The starting design was an 81-residue helical minibinder set against an actinomycete DNA-binding transcriptional regulator of the AcrR family.

Target sequence: MTMQPGTDSPSRQRRRRADARRNRERVLEVARAAYATEGPSVSVHEIARRAGVGNGTVGRHFPTKEALLAAVVRHRLAELVGYARELSSTTDAGTAFFKYFAIMVREGAADRSFVDTLAGSGMITAAMAAGPEYDFRGALASLLASAKAAGTVRADVDVADVEALAVGCMTRRSDRGDHSARERLVEVVSEGFRPRHA

Starting design: MPYLEFLFRASAVSVIEHSEDSAKNPNLTKKQLETIIKKLKDVLKNSEFFIKTSEEPEIFEEIKKKAEELIKIFEERLKNL

Here is the predicted structure of the unmutated complex.
């Protein structure tokens, strides 16, 4: 005699998958904030507690701090690609690249500490991800190409130039109390992307 | 992996610039020198990884060269304390 006490309807299974995804995202966001403000000493178990997610569940998905950090970086990468896709669908082609450039600089400046932790641990390869939702350079290239076609970005700028300029903006020193320096540099660089006529 | 390369470039540039500023300070302690050297050696190790894996290895070769030059400077100062 076989009992079927755990037969789930499709609706209950969808709710379970949604809850699990929401829990994972909550854990990753709590981890990102904790590592940014308190550093890498915060334990996986403490992060699970703050996120309101069971220690057993989090421990199975993230058995080490390094695994959790790699997942945070991959999640951030997917968010950045998602921002590019959202801008592509909701924003004028001539404008979307400029908005994304500002986002890249802001988010990259905030995310820089994760790579220091991963680099020091030798776990850079654990943060690697494949697939279209992780294709950051492809997303950037697509927005740049659209802006060039719209006539708002000069034809002779390529993705490597944009990345180099973004690095420059991200590393702008503001130790002299100038808290708007990075934003000002983004504005200066963004104006430099525009076509000029002799 | 362009995003991790992108973040590493920014981190490495920052370490190199802070180290260049620190080189101007004649009064660094032993602990400060050791900390700077460790950060530069981490930059060097990770540059070697990206030289092998990047589509643009010349970027990371330049970072490696600067880190090596700075390591020499700070190791000499540490030796002469």

The binder's first helix lay along a largely hydrophobic surface of the target, with Tyr3 against target Leu77, Leu80 and Phe136, and Phe6 against Met104, Val167, Met170 and their neighbours. Its second helix covered target Ala119, Ile124 and Thr125. Salt bridges joined binder Asp21 to target Arg173 and binder Glu56 to target Arg137. All structures and outcomes here were computed, and none was tested by experiment. Each trial made replacements in the incumbent, the best design up to that point, and was compared with it.

Trial 1 combined P2T, Y3L and E56D. Binder Pro2 had no lasting contact, Tyr3 hydrogen-bonded to target Asp111 from its hydrophobic site, and Glu56 lay near the like-charged target Glu163. The set was predicted to boost binding and became the incumbent. Leu3 kept the hydrophobic partners without the hydrogen bond, Thr2 brushed target Met128 and Phe136, and Asp56 kept the salt bridge. Binder Ser14 gained a hydrogen bond to target Arg112, while Leu4 and Leu7 lost some packing. The shorter Asp56 may have eased repulsion from Glu163, but no single replacement could be credited.

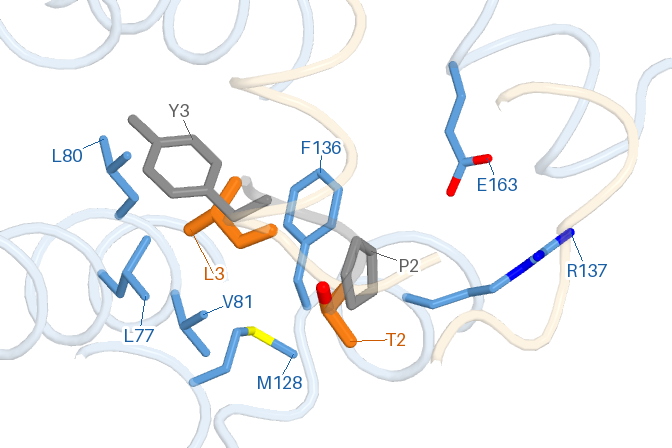
Y3L and P2T near target Leu77, Leu80, Met128 and Phe136, with old side chains gray, new ones orange and target residues blue. Only one of the repeated predictions is pictured each time, with dashes for its possible hydrogen bonds; the discussion ignores those that don't recur across predictions.

Trial 2 made L3I, R9E and K38F. Binder Leu3 sat against target Leu77, Leu80 and Phe136, Arg9 lay on Ala164 and Val167, and Lys38 grazed Gly120. Together they were expected to hurt badly, and no reliable complex emerged. Reversing the charge at position 9, near target Glu163, was one plausible cause among several.

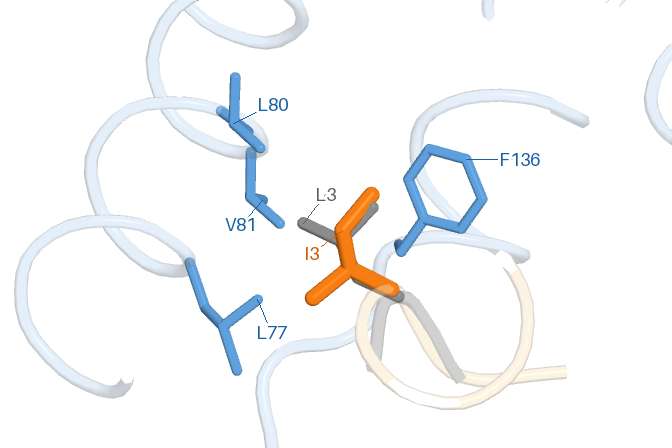
L3I overlaid on the earlier pose, beside target Leu77, Leu80 and Phe136.

In trial 3, A10G removed the methyl group that the binder rested on target Val167 and Met170. Predicted binding diminished sharply, leaving the binder's placement uncertain. Glycine probably cost both a close hydrophobic contact and some helix stability, since its backbone is unusually flexible.

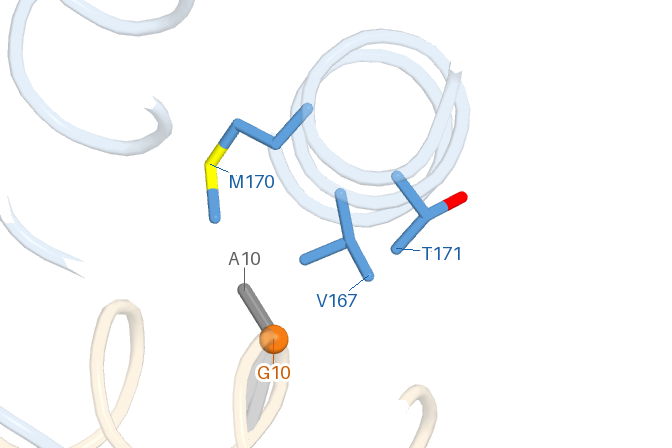
A10G beside target Val167, Met170 and Thr171.

Trial 4 brought together F8L, S11M and K38Y. Binder Phe8 lightly touched target Val115, Ser11 hydrogen-bonded to Asp116, and Lys38 skimmed Gly120. The combination was expected to hurt severely and gave no trustworthy binding mode. Methionine cannot stand in for the serine hydroxyl, which could explain the loss, although its effect was not isolated.

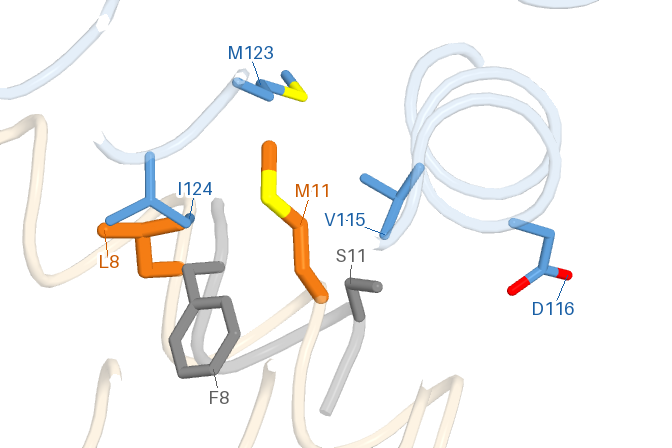
S11M and F8L near target Val115, Asp116 and Ile124.

Trial 5 tested T2I, in the binder's opening loop, where threonine made glancing contact with target Met128 and Phe136. The replacement was predicted to diminish binding greatly, and the complex was no longer well defined. Such faint contacts did not explain so large an effect.

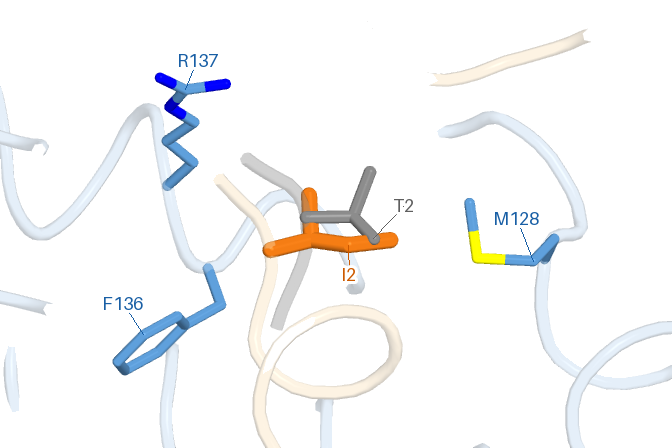
T2I near target Met128, Phe136 and Arg137.

Trial 6, F6Y, added a hydroxyl to the binder ring that lay among target Met104, Phe136, Glu163, Ala166, Val167 and Met170. This was expected to hurt a great deal, with no dependable arrangement found. The pocket presumably fitted phenylalanine closely, and a buried hydroxyl needs both room and a hydrogen-bond partner.

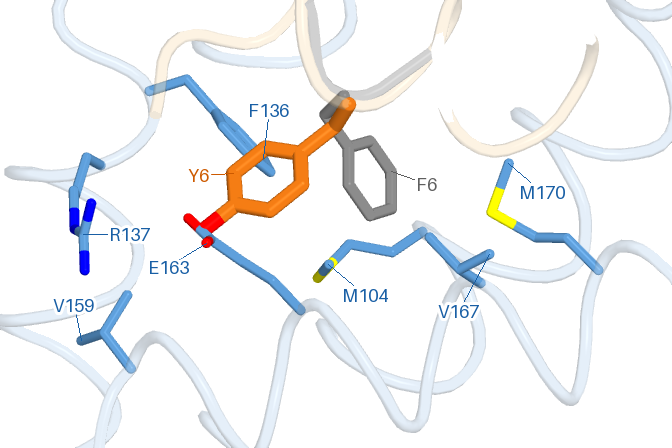
F6Y overlaid on the earlier pose, among target Met104, Phe136, Glu163, Val167 and Met170.

Trial 7 paired L4W with L7S. Binder Leu4 leaned on target Ala127 and Met128, while Leu7 loosely touched a patch including Leu77, Leu80, Val115 and Met170. The pair was predicted to diminish binding steeply, and the binder found no clear seat. Tryptophan may have crowded one site, or serine may have left the other uncovered.

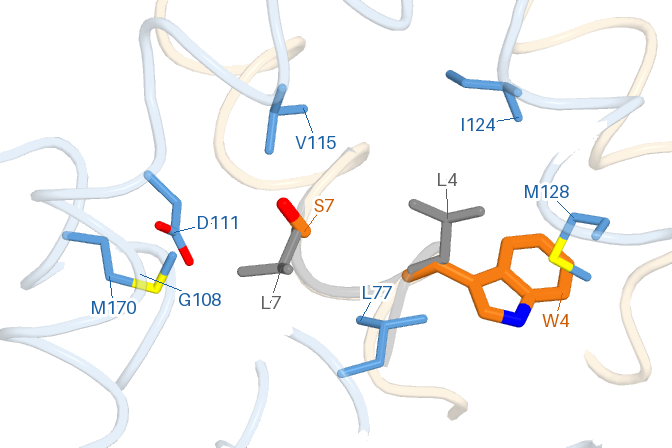
L4W and L7S overlaid on the earlier pose, near target Leu77, Val115, Ile124 and Met128.

Trial 8 took L3I alone, changing the binder leucine held by target Leu77, Leu80 and Phe136. It was expected to hurt heavily, again without a reliable complex, so it could have accounted for trial 2 by itself. Leucine and isoleucine are isomers, but isoleucine branches next to the backbone. Since tyrosine had also occupied this site, that early branch seemed a likelier problem than size.

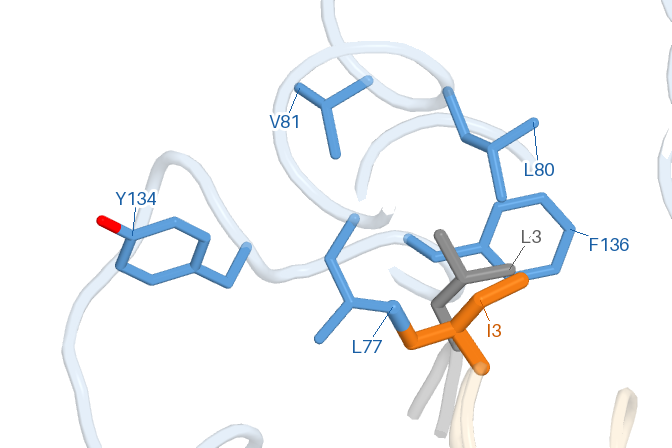
L3I beside target Leu77, Leu80, Val81 and Phe136.

Trial 9 altered the binder's second helix with K38S, N46S and F49M. Lys38 was just within reach of target Gly120, Asn46 hydrogen-bonded to the Ala119 backbone and contacted Ile124, and Phe49 covered Ile124, Thr125 and Met128. Predicted binding diminished drastically, and no convincing placement remained. Serine may have been too short to preserve the Asn46 bond, but the three effects could not be separated.

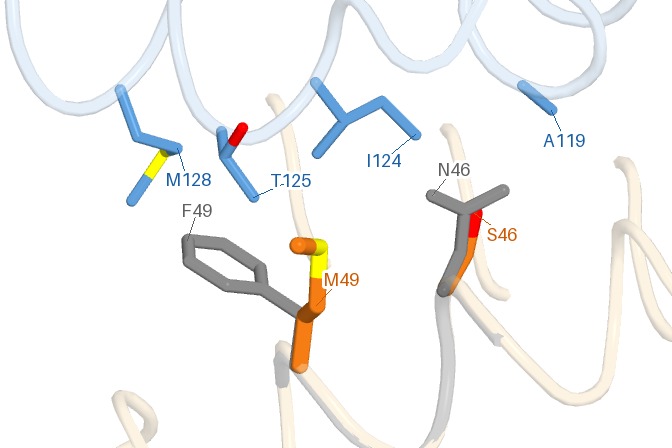
F49M and N46S overlaid on the earlier pose, near target Ala119, Ile124, Thr125 and Met128.

Trial 10 joined F6V to S14D. Binder Phe6 filled the pocket around target Met104 and Met170, and Ser14 hydrogen-bonded to Arg112. The two were expected to hurt greatly, and the binding mode was unresolved. Aspartate could in principle pair with arginine, so suspicion fell more on valine, which would leave much of the pocket empty.

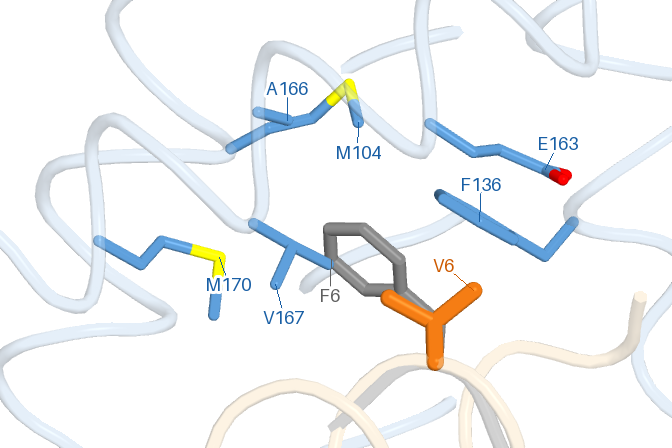
F6V overlaid on the earlier pose, among target Met104, Phe136, Val167 and Met170.

Trial 11, E17Q, neutralised a binder glutamate that grazed target Thr171. It was expected to help, and the variant became the incumbent. Gln17 kept the same light contact, while the hydrogen bond from binder Ser14 to target Arg112 dropped out. The contacts did not explain the gain, though shedding a negative charge at the interface edge may have mattered.

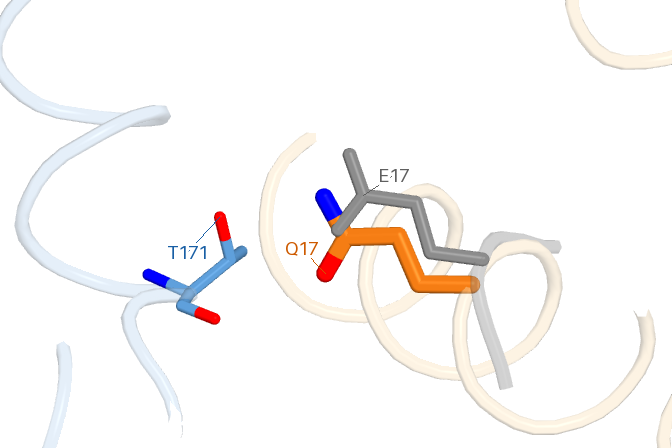
E17Q beside target Thr171.

In trial 12, R9K exchanged one positive side chain for another where the binder lay across target Val167. A large drop in binding was predicted, with no credible complex. Charge alone was evidently not enough, and arginine's longer reach and flat guanidinium group may have covered this surface better.

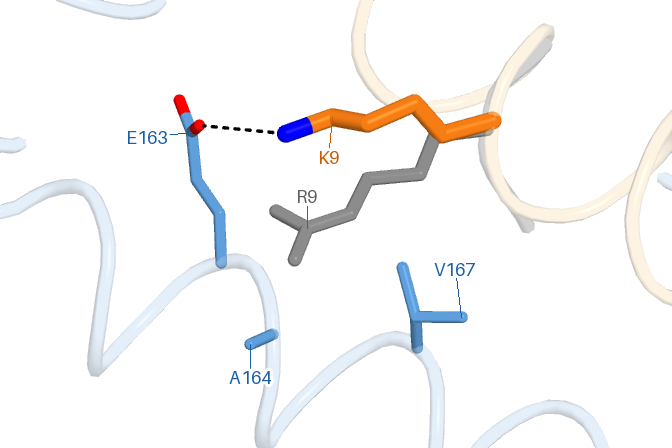
R9K near target Glu163, Ala164 and Val167.

Trial 13 tried L7N at the binder leucine resting on target Val115. The replacement was expected to hurt. Asn7 made only faint contact with target Leu77, Leu80 and Val115. Binder Ser11 gained hydrogen bonds to the backbone of target Val115 and Asp116, but the salt bridge from binder Asp56 to target Arg137 disappeared. A polar amide probably suited this hydrophobic patch poorly, as serine may have in trial 7.

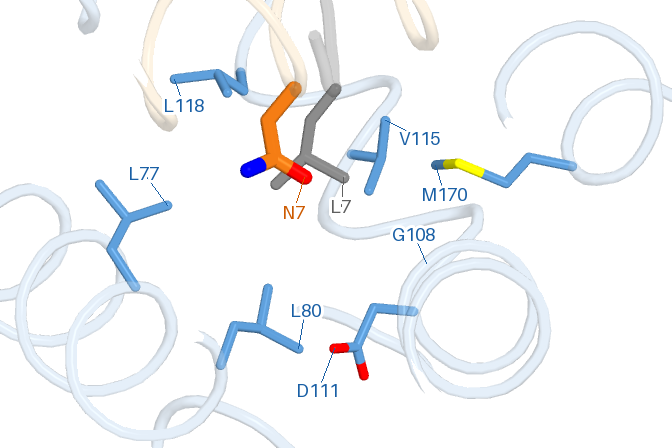
L7N near target Leu77, Leu80, Val115 and Met170.

Trial 14 made F49T on the binder's second helix, where the ring then lay against target Met128. This was predicted to boost binding substantially, and it passed into the incumbent. Thr49 only brushed target Thr125 and Met128, so added contact was not the explanation. A smaller side chain may have let the helix settle more comfortably, an idea that the mixed replacements of trial 9 could not test.

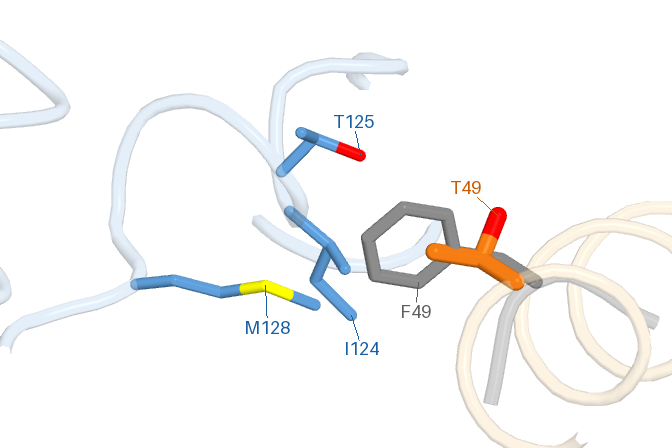
F49T beside target Ile124, Thr125 and Met128.

Trial 15 coupled F8L with K45R. Binder Phe8 now rested on target Ile124, and Lys45 had no consistent partner. The pair was expected to help and was carried forward. Leu8 nestled against target Val115, Ala119 and Ile124, while Arg45 skimmed the stretch from Ala119 to Gly122. Leucine may have fitted that hollow better than a rigid ring, though either replacement could have contributed. The result also suggested that trial 4 had suffered from S11M or K38Y.

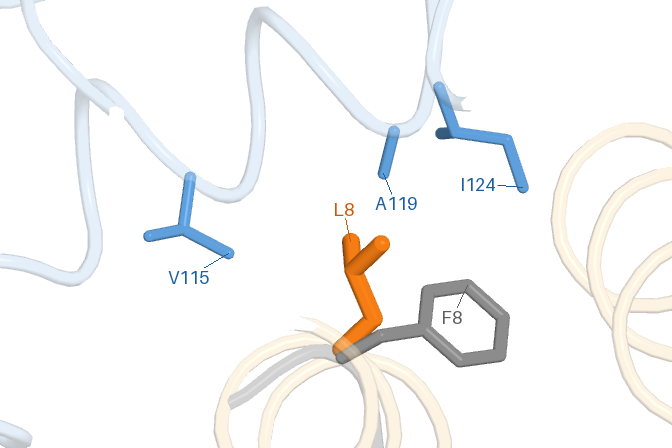
F8L among target Val115, Ala119 and Ile124.

Trial 16 tested Q17M, where the binder glutamine lightly touched target Thr171 and Arg173. Predicted binding was essentially unchanged, and the incumbent stayed. Met17 retained only the touch on Thr171. The similar showing of two neutral side chains fitted the idea that losing the charge had been what counted in trial 11.

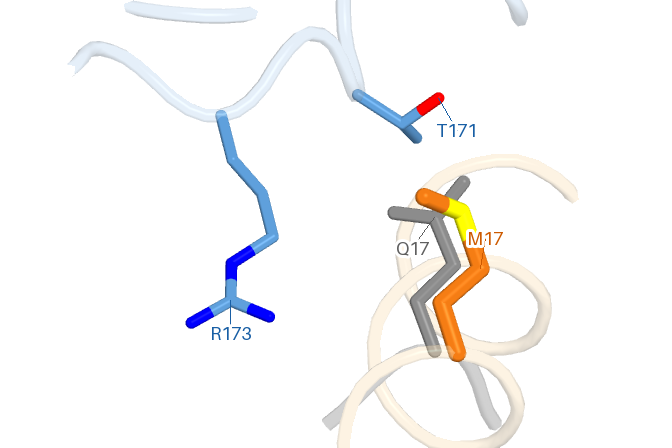
Q17M near target Thr171 and Arg173.

Trial 17, A10E, replaced the binder alanine facing target Val167 and Met170. It was predicted to diminish binding severely, and the binder could not be placed with confidence. Glutamate would force bulk and charge into a tight hydrophobic contact. Taken with A10G, this suggested a space suited to about one methyl group.

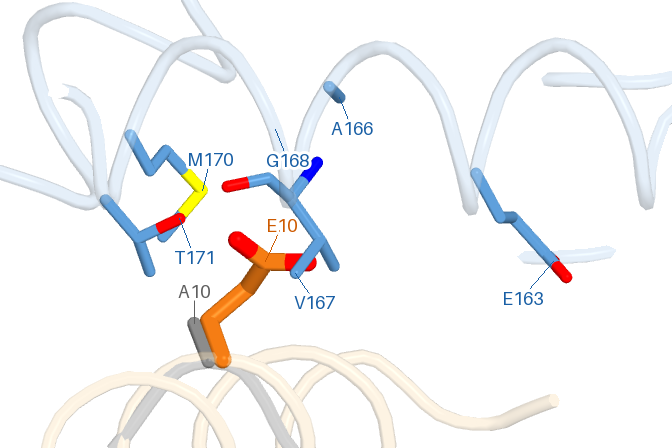
A10E overlaid on the earlier pose, near target Val167, Met170 and Thr171.

Trial 18 combined L3H, L4T and S11N. Binder Leu3 met target Leu77, Leu80 and Phe136, Leu4 met Ala127 and Met128, and Ser11 hydrogen-bonded to Asp116 and, through a backbone bond, to Arg112. The set was expected to hurt badly and yielded no settled complex. Two hydrophobic contacts became more polar and a small hydrogen-bonding residue grew, any of which might have been responsible.

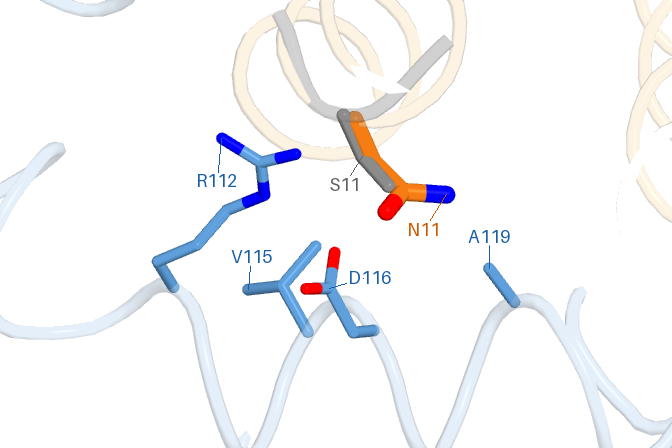
S11N overlaid on the earlier pose, near target Arg112, Val115 and Asp116.

The best design overall came from trial 15 and carried P2T, Y3L, F8L, E17Q, K45R, F49T and E56D. It was predicted to bind far better than the start, with a confidently modelled interface.

Final design: MTLLEFLLRASAVSVIQHSEDSAKNPNLTKKQLETIIKKLKDVLRNSETFIKTSEDPEIFEEIKKKAEELIKIFEERLKNL

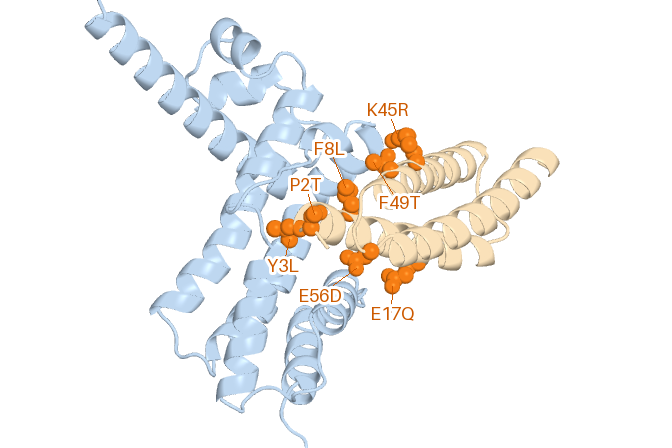
The whole final complex, with the target pale blue, the binder pale orange and side chains that differ from the start as orange spheres.

Against this target, the predictions favored a closely fitted hydrophobic face on the binder's first helix. It held leucine at position 3 for target Leu77, Leu80 and Phe136, phenylalanine at 6 for the Met104 pocket, leucine at 7 for Val115, and alanine at 10 for Val167 and Met170. Arginine was preferred at 9, and leucines at 4 and 8 extended the face toward target Met128 and Ile124.

Around this core, the favored design kept hydrogen bonds from binder Ser11, Ser14 and Asn46 to target Asp116, Arg112 and the Ala119 backbone, and salt bridges from binder Asp21 and Asp56 to target Arg173 and Arg137. Most of these were not tested singly. The clearest predicted gains came from a neutral residue at binder position 17 and a small threonine at 49. The predictions argued against isoleucine at 2 or 3, tyrosine at 6, a polar residue at 7, lysine at 9, and glycine or glutamate at 10. On this face, even replacements that looked conservative were computed to be costly.